Student: The surface this minibinder covers on AfaD is mostly β-strands, with binder strands running alongside them and a helix lying nearby.

The target sequence is: MNGSIRKMMRVTCGMLLMVMSGVSQAAELHLESRGGSGTQLRDGAKVATGRIICREAHTGFHVWMNERQVDGRAERYVVQSKDGRHELRVRTGGDGWSPVKGEGGKGVSRPGQEEQVFFDVMADGNQDIAPGEYRFSVGGACVVPQE

The starting binder is: ERERERERSYANVVSIDLTLRVHDNANGNGNGISLEFSARQRQFGRYTESELRRLQEEEERRRREEEEEEERQ

In silico complex, binder last:
């Protein structure tokens, strides 16, 4: 009991410290890992869940990854392990998100004026995830009302 | 006129870099993965759609360069 509680509190404190230390005005981007049993990922299994916070007037949200896109799809990416020997295929989105349109479009968008919304980073296809470090970059933005 | 609709603006552009560590638990109490984050956030401000596309391309290139350098280590 005590060990599990401390582990959970450490993860929570880490997330809170990132929020407290890094906030400029407006958008904040937070991600939480999703652990599981086994190294097999089914298509759509959540690797991480993020949220984007927009405190100024906005009409929507935009989320992308600063990683190599695959299959000509705005929402799909591949991430290499640090040693370059393994890949992890992911897509961003979840309920309410749509891939941005147009050639060269990157990421997903969601209309709305909520102060915060959630998005997922999910396995894109069934795959086994090899042990290692996988670095990836997630971007986000608030869509400004256009006049 | 449709030109205004093609030049969306984005406020409060941010990015966060993450490291996901996957551990092999095959020798432990069963198969599993353990996920750890370390994170670094950067703020960029307000961008038009054209400027944001350019930023995204720059950030993707930086990530590829980082991957190439790490692979050589």

How are substitutions judged?

Tutor: All structures and binding effects here are computed, not measured. Each round alters the binder and is compared with the baseline, the best design so far.

Student: What does N12F+E70R do?

Tutor: Binder Asn12 touches target Ala26 and Ala27, while Glu70 forms a salt bridge with target Arg135. The modelled interaction gets much weaker. Phe12 reaches target Val144, but Arg70 faces the target's positive Lys82 and Arg135, making repulsion the likely cause.

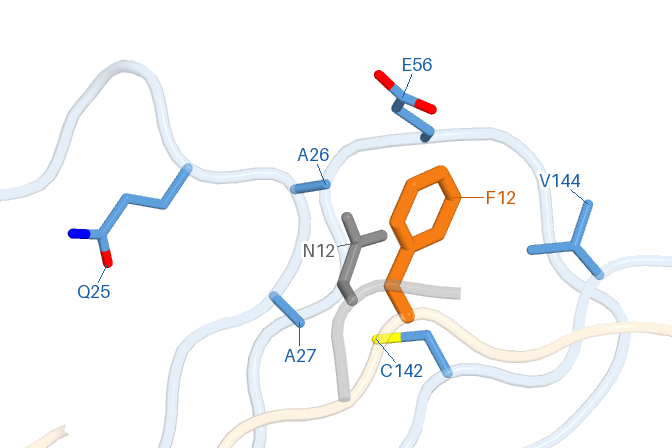
N12F near target Ala26, Glu56 and Val144, with the old side chain gray, the new orange and target residues blue. The close-ups each come from a single predicted structure, whose polar contacts are dashed; the text follows the consensus of the predictions, so the two can differ.

Student: And A39V+L52H?

Tutor: Binder Ala39 has no steady partner, and helix residue Leu52 rests on target Trp64. The pair is computed to be strongly unfavorable. No reliable pose emerges, so lost hydrophobic packing is only a guess.

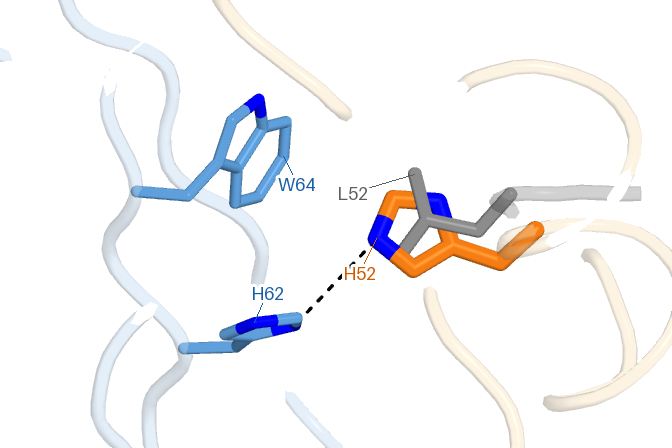
L52H beside target His62 and Trp64.

Student: What about L18V+E71R?

Tutor: Binder Leu18 contacts target Leu31 and Phe136, and Glu71 touches target Gly84. Predicted affinity hardly moves, so the baseline stays. Arg71 bonds to target Gln80, while Val18 keeps its packing and backbone bond with Phe136, which apparently suffices.

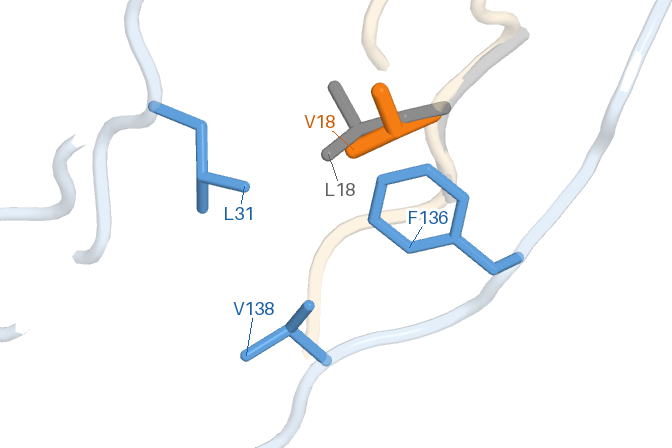
L18V beside target Leu31 and Phe136.

Student: How does D17H+V22N fare?

Tutor: Binder Asp17 hydrogen-bonds to target Ser137, and Val22 nestles among target Ile129, Pro131 and Tyr134. This is expected to be a much weaker binder. His17 keeps its bond. Asn22 gains hydrogen bonds but loses Tyr134, suggesting that an amide poorly suits this nonpolar patch.

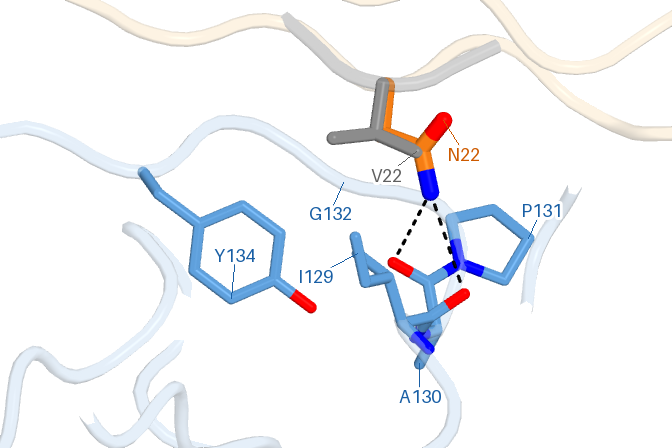
V22N among target Ile129, Pro131 and Tyr134.

Student: And T19I+V22D?

Tutor: Binder Thr19 lies against target Glu133 and Arg135, with Val22 in that same patch. These substitutions are expected to reduce affinity sharply. Ile19 loses Arg135, and Asp22 retains only Pro131, giving up the backbone bond to target Gly132. Burying a charge there is probably costly.

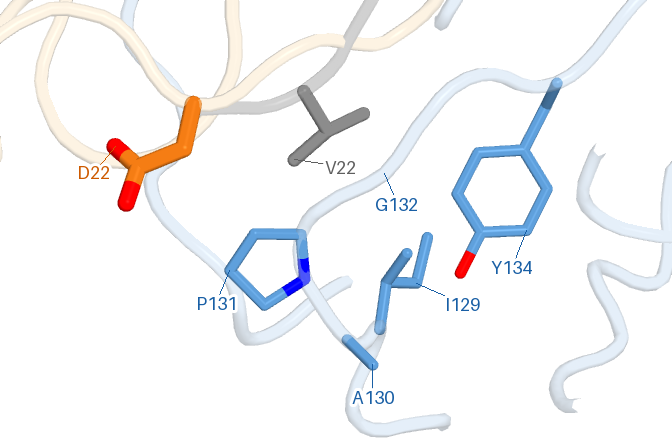
V22D near target Pro131, Gly132 and Tyr134.

Student: What happens with R4L+E7A?

Tutor: Binder Arg4 has no lasting contact, and Glu7 bonds through its backbone to target Gln146. The modelled interaction is essentially unchanged. Ala7 still bonds to Gln146, so the side chain seems dispensable.

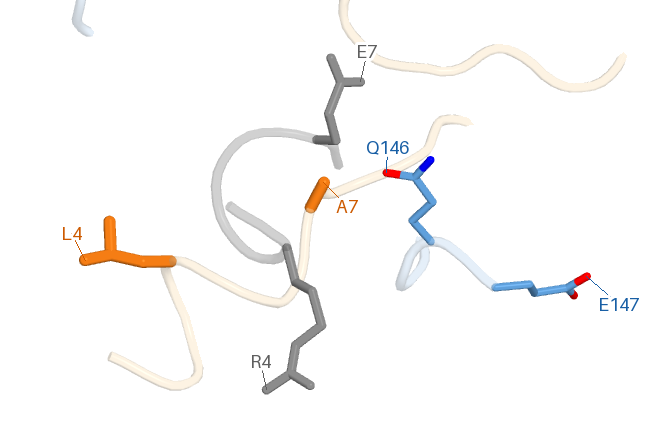
R4L and E7A with target Gln146 and Glu147.

Student: And Y10S+F37I?

Tutor: Binder Tyr10 touches target His62, Ala141 and Val143, while Phe37 touches target Leu31 and Glu32. The pair is computed to be favorable and becomes the baseline. Ile37 makes no steady contact. Backbone bonds to target Val144 and Cys142 move from binder positions 9 and 11 to Ser10 and Asn12. Smaller side chains may let the strands settle better, though neither substitution is isolated.

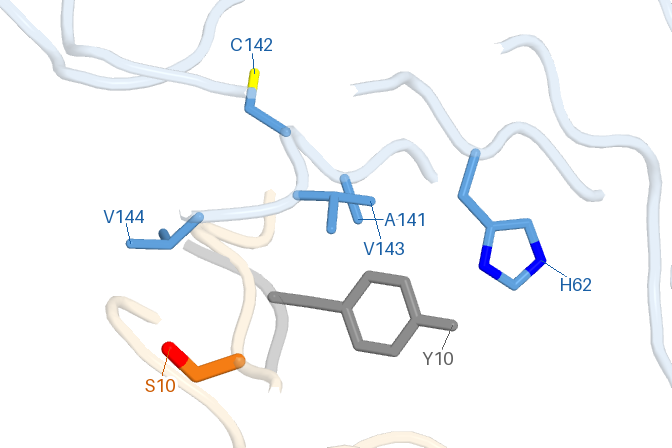
Y10S near target His62, Val143 and Val144.

Student: What does V14F+R62Y do?

Tutor: Binder Val14 sits against target Ala27, Leu29 and Gly140, whereas Arg62 only grazes target Ser137. The modelled interaction gets far weaker. Tyr62 finds no partner, and Phe14 reaches target Ile52 but loses Leu29. Packing also disappears farther along the strand, suggesting the ring is too bulky.

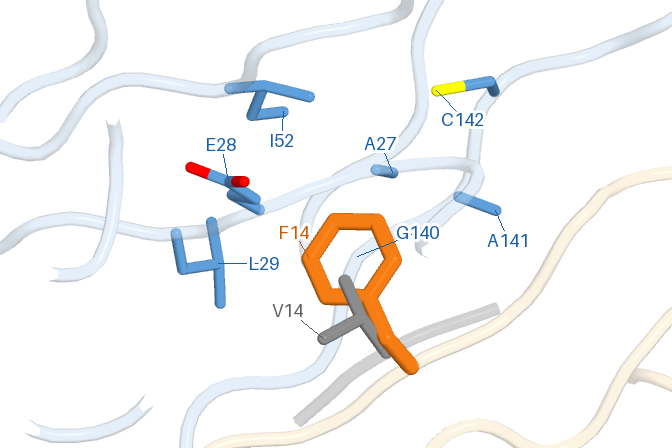
V14F among target Ala27, Leu29, Ile52 and Gly140.

Student: How about S9N+V13I+Q43T?

Tutor: Binder Ser9 touches target Gln146, Val13 touches target Trp64, and Gln43 bonds to the backbone of target Ala27. The combination is computed to be highly unfavorable. Its pose is too uncertain for contacts to explain why.

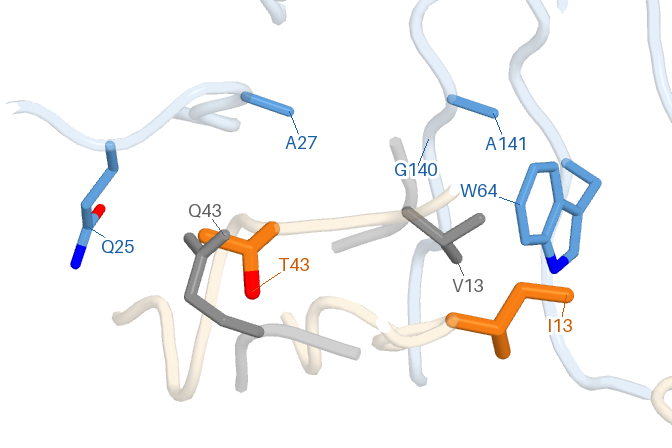
Q43T and V13I, laid onto the earlier pose, near target Gln25, Ala27 and Trp64.

Student: And A11L+I16F?

Tutor: Binder Ala11 skims target Ala141 through Val144, and Ile16 packs against target Leu29. A much weaker binder is expected. Leu11 meets Ala141 and Phe16 adds target Leu31, but binder Leu35 loses target Glu32 and Ser33. Extra bulk may displace the binder's second strand.

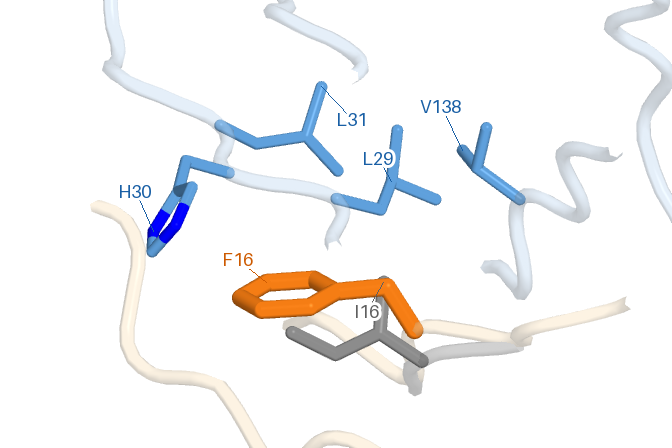
I16F beside target Leu29, Leu31 and Val138.

Student: What about S9Y+S15V+L18V?

Tutor: Binder Ser9 touches target Gln146, Ser15 brushes target Val138 and Gly139, and Leu18 contacts target Leu31 and Phe136. Together these substitutions are expected to enhance affinity, and all carry forward. Tyr9 lies on target Val143, Val15 remains in light contact, and Val18 keeps both partners. The aromatic packing and valine's preference for strands may both help.

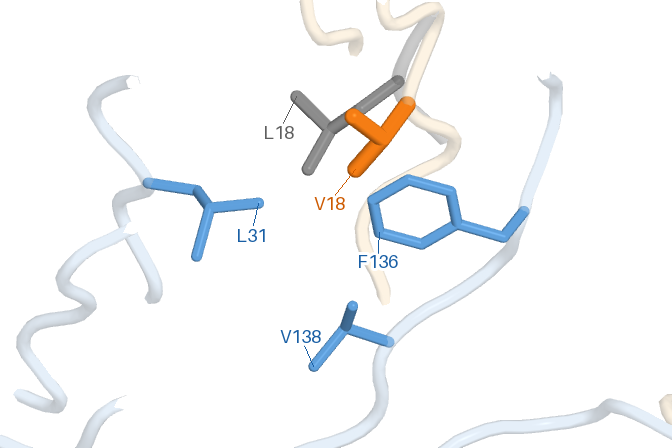
L18V with target Leu31, Phe136 and Val138.

Student: And R4N+E36H?

Tutor: Binder Arg4 lacks a partner, and Glu36 scarcely reaches target Ser33. The computed effect is neutral. Both replacements stay similarly peripheral, which probably explains it.

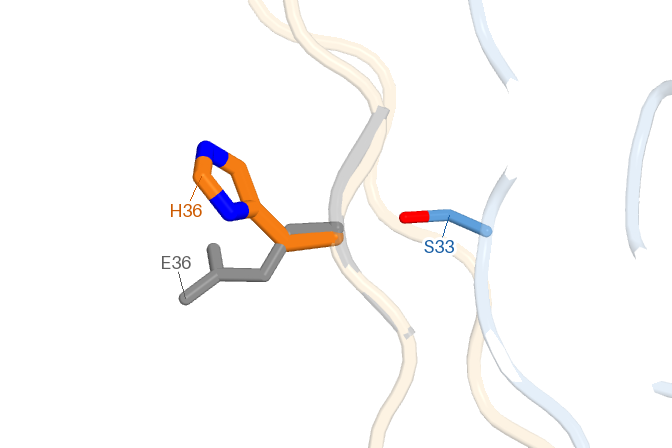
E36H near target Ser33.

Student: What comes of E5P+A11P+E67D?

Tutor: Binder Glu5 makes no steady contact, and Ala11 skims the target strand. Binder Glu67 pairs with target Arg68, near the target's own Glu67. The modelled interaction gets weaker. Pro11 touches target Val144, but binder Ser10 loses its backbone bond there, and Asp67 loses the salt bridge. Proline plausibly distorts the strand pairing.

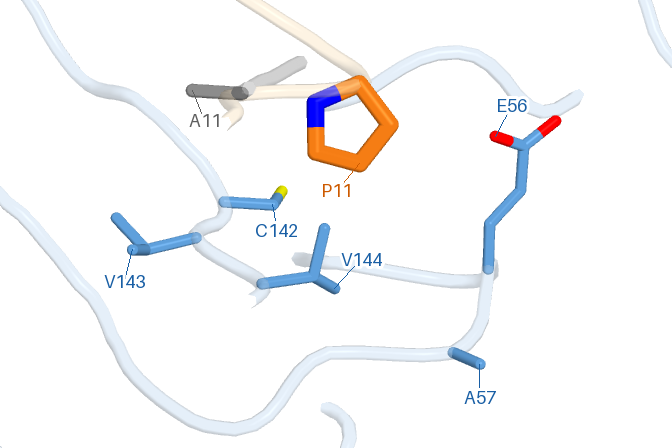
A11P near target Cys142 and Val144, with the old binder laid onto the new pose.

Student: And E60Q+E67A?

Tutor: Binder Glu60 and Glu67 form salt bridges with target Lys106 and Arg68, respectively. Expected affinity stays about level. Gln60 hydrogen-bonds to Lys106 and Ala67 loses contact, so these bridges appear to add little overall.

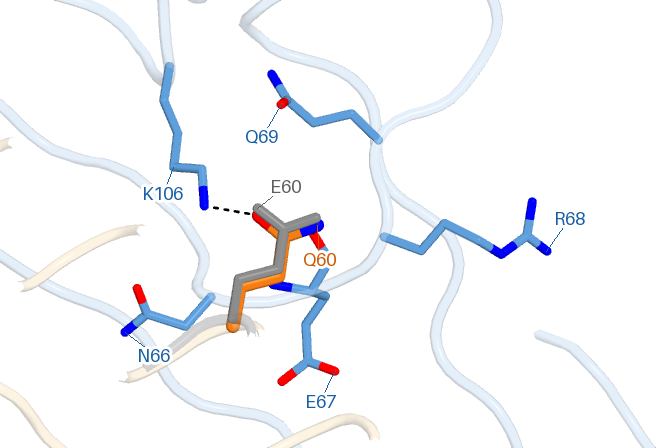
E60Q near target Asn66, Glu67 and Lys106.

Student: How does N12F+G32N+R46M fare?

Tutor: Binder Asn12 bonds to target Glu56 and Cys142, Gly32 grazes target Ser37, and Arg46 grazes target Val144. No clear change is predicted. Phe12 keeps the Cys142 backbone bond and adds packing, while the others make little or no contact. This tolerance points to E70R as the first round's problem, although the baseline differs.

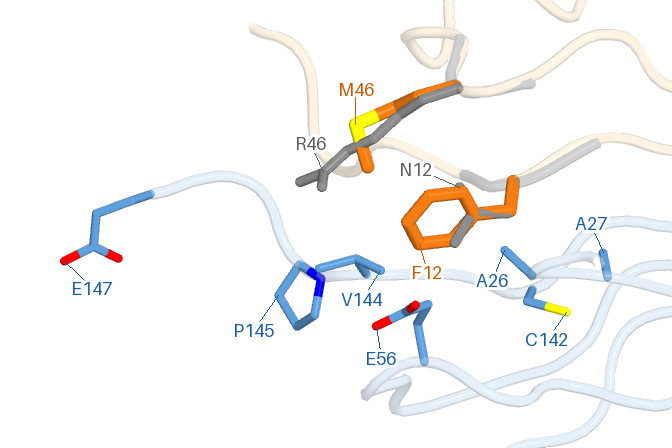
N12F and R46M near target Glu56, Cys142 and Val144.

Student: And S10Y+Q41P+E67A?

Tutor: Binder Ser10 and Gln41 bond to the backbones of target Val144 and Leu29, and binder Glu67 pairs with target Arg68. This round is computed to be unfavorable. Tyr10 keeps its bond, but Pro41 loses contact and binder Gln43 loses its bond to target Ala27. Since E67A is tolerated earlier, proline is a likely culprit, though Tyr10 may contribute.

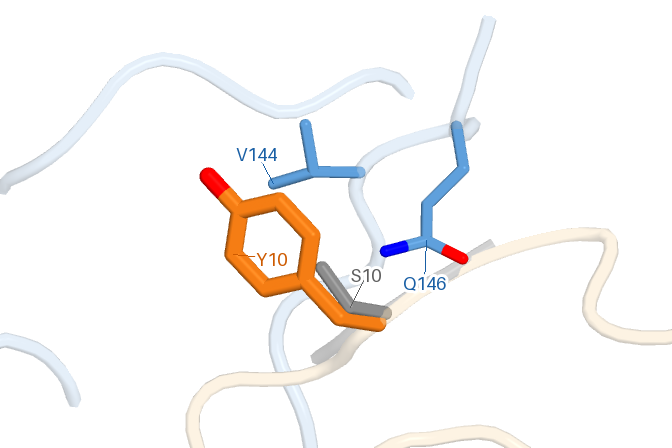
S10Y beside target Val144 and Gln146.

Student: What does R46M+E60A do?

Tutor: Binder Arg46 lightly touches target Val144 and Pro145, and Glu60 pairs with target Lys106. The modelled interaction holds steady. Met46 has no partner and Ala60 gives up the bridge, again suggesting it is optional.

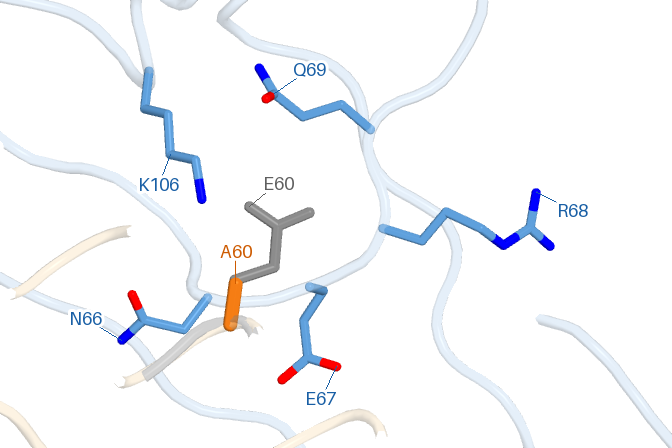
E60A near target Asn66 and Lys106.

Student: What about V15W+N31H?

Tutor: Binder Val15 brushes target Asn66 and Ser137 through Gly139, while Asn31 skirts the loop around target Gly38. The pair is expected to reduce affinity greatly. His31 stays peripheral. Trp15 reaches target Trp64, but binder Arg63 loses its packing against Asn66 and Ser137, as though the ring crowds the helix away.

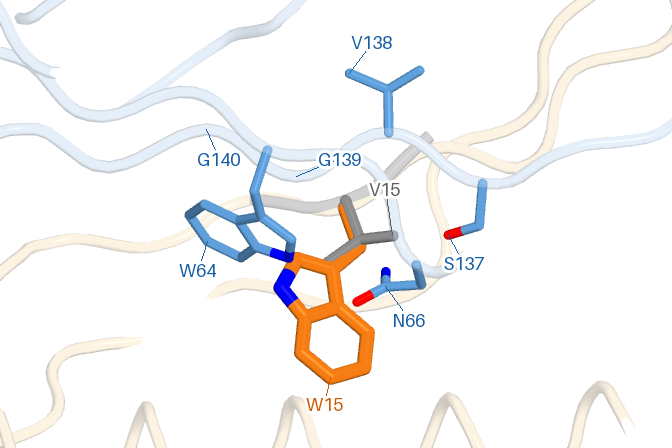
V15W among target Trp64, Asn66 and Ser137.

Student: And Y9V+V13Q?

Tutor: Binder Tyr9 rests on target Val143, and Val13 on target Trp64. This variant is expected to be a far weaker binder. Gln13 still reaches Trp64, but Val9 leaves Val143, and binder Ser10 loses its backbone bond. Poorer hydrophobic packing may loosen this end of the strand.

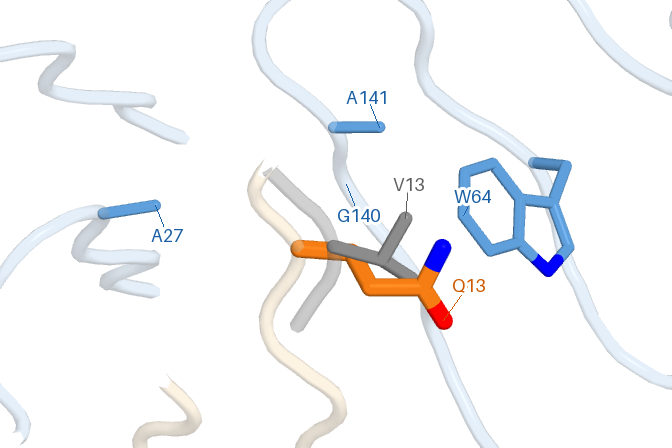
V13Q beside target Trp64 and Ala141.

Student: Which design is best overall?

Tutor: The one carrying S9Y+Y10S+S15V+L18V+F37I, which has a confidently modelled interface and is expected to be a much stronger binder than the start.

Its sequence is: ERERERERYSANVVVIDVTLRVHDNANGNGNGISLEISARQRQFGRYTESELRRLQEEEERRRREEEEEEERQ

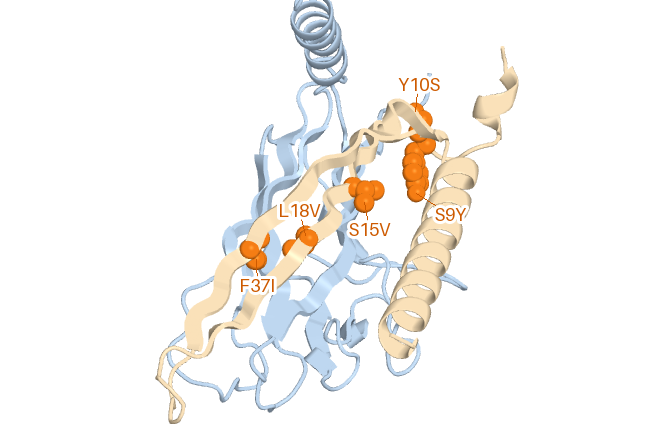
The final complex, with the target pale blue, the binder pale orange and side chains differing from the start as orange spheres.

Student: So what does this target want?

Tutor: The predictions favor a binder strand pairing its backbone along target Gly132 to Val144. That strand carries modest hydrophobic side chains: Val13 against target Trp64, Val14 and Ile16 against target Leu29, valine or leucine at 18 against target Phe136, and Val22 against target Ile129 and Tyr134. Binder Tyr9, Ser10, Val15 and Ile37 belong to favorable combinations, without individual credit.

On the binder's second strand, Gln41 and Gln43 hydrogen-bond to the target backbone. On its helix, the predictions favor keeping nonpolar Leu52 by target Trp64 and acidic Glu70 by target Arg135, while charges at binder positions 60 and 67 seem optional. Although substitutions come in groups, the predictions argue against aromatic bulk at binder positions 14 to 16, polar residues at 22, positive charge at 70, and proline in the contacting strands.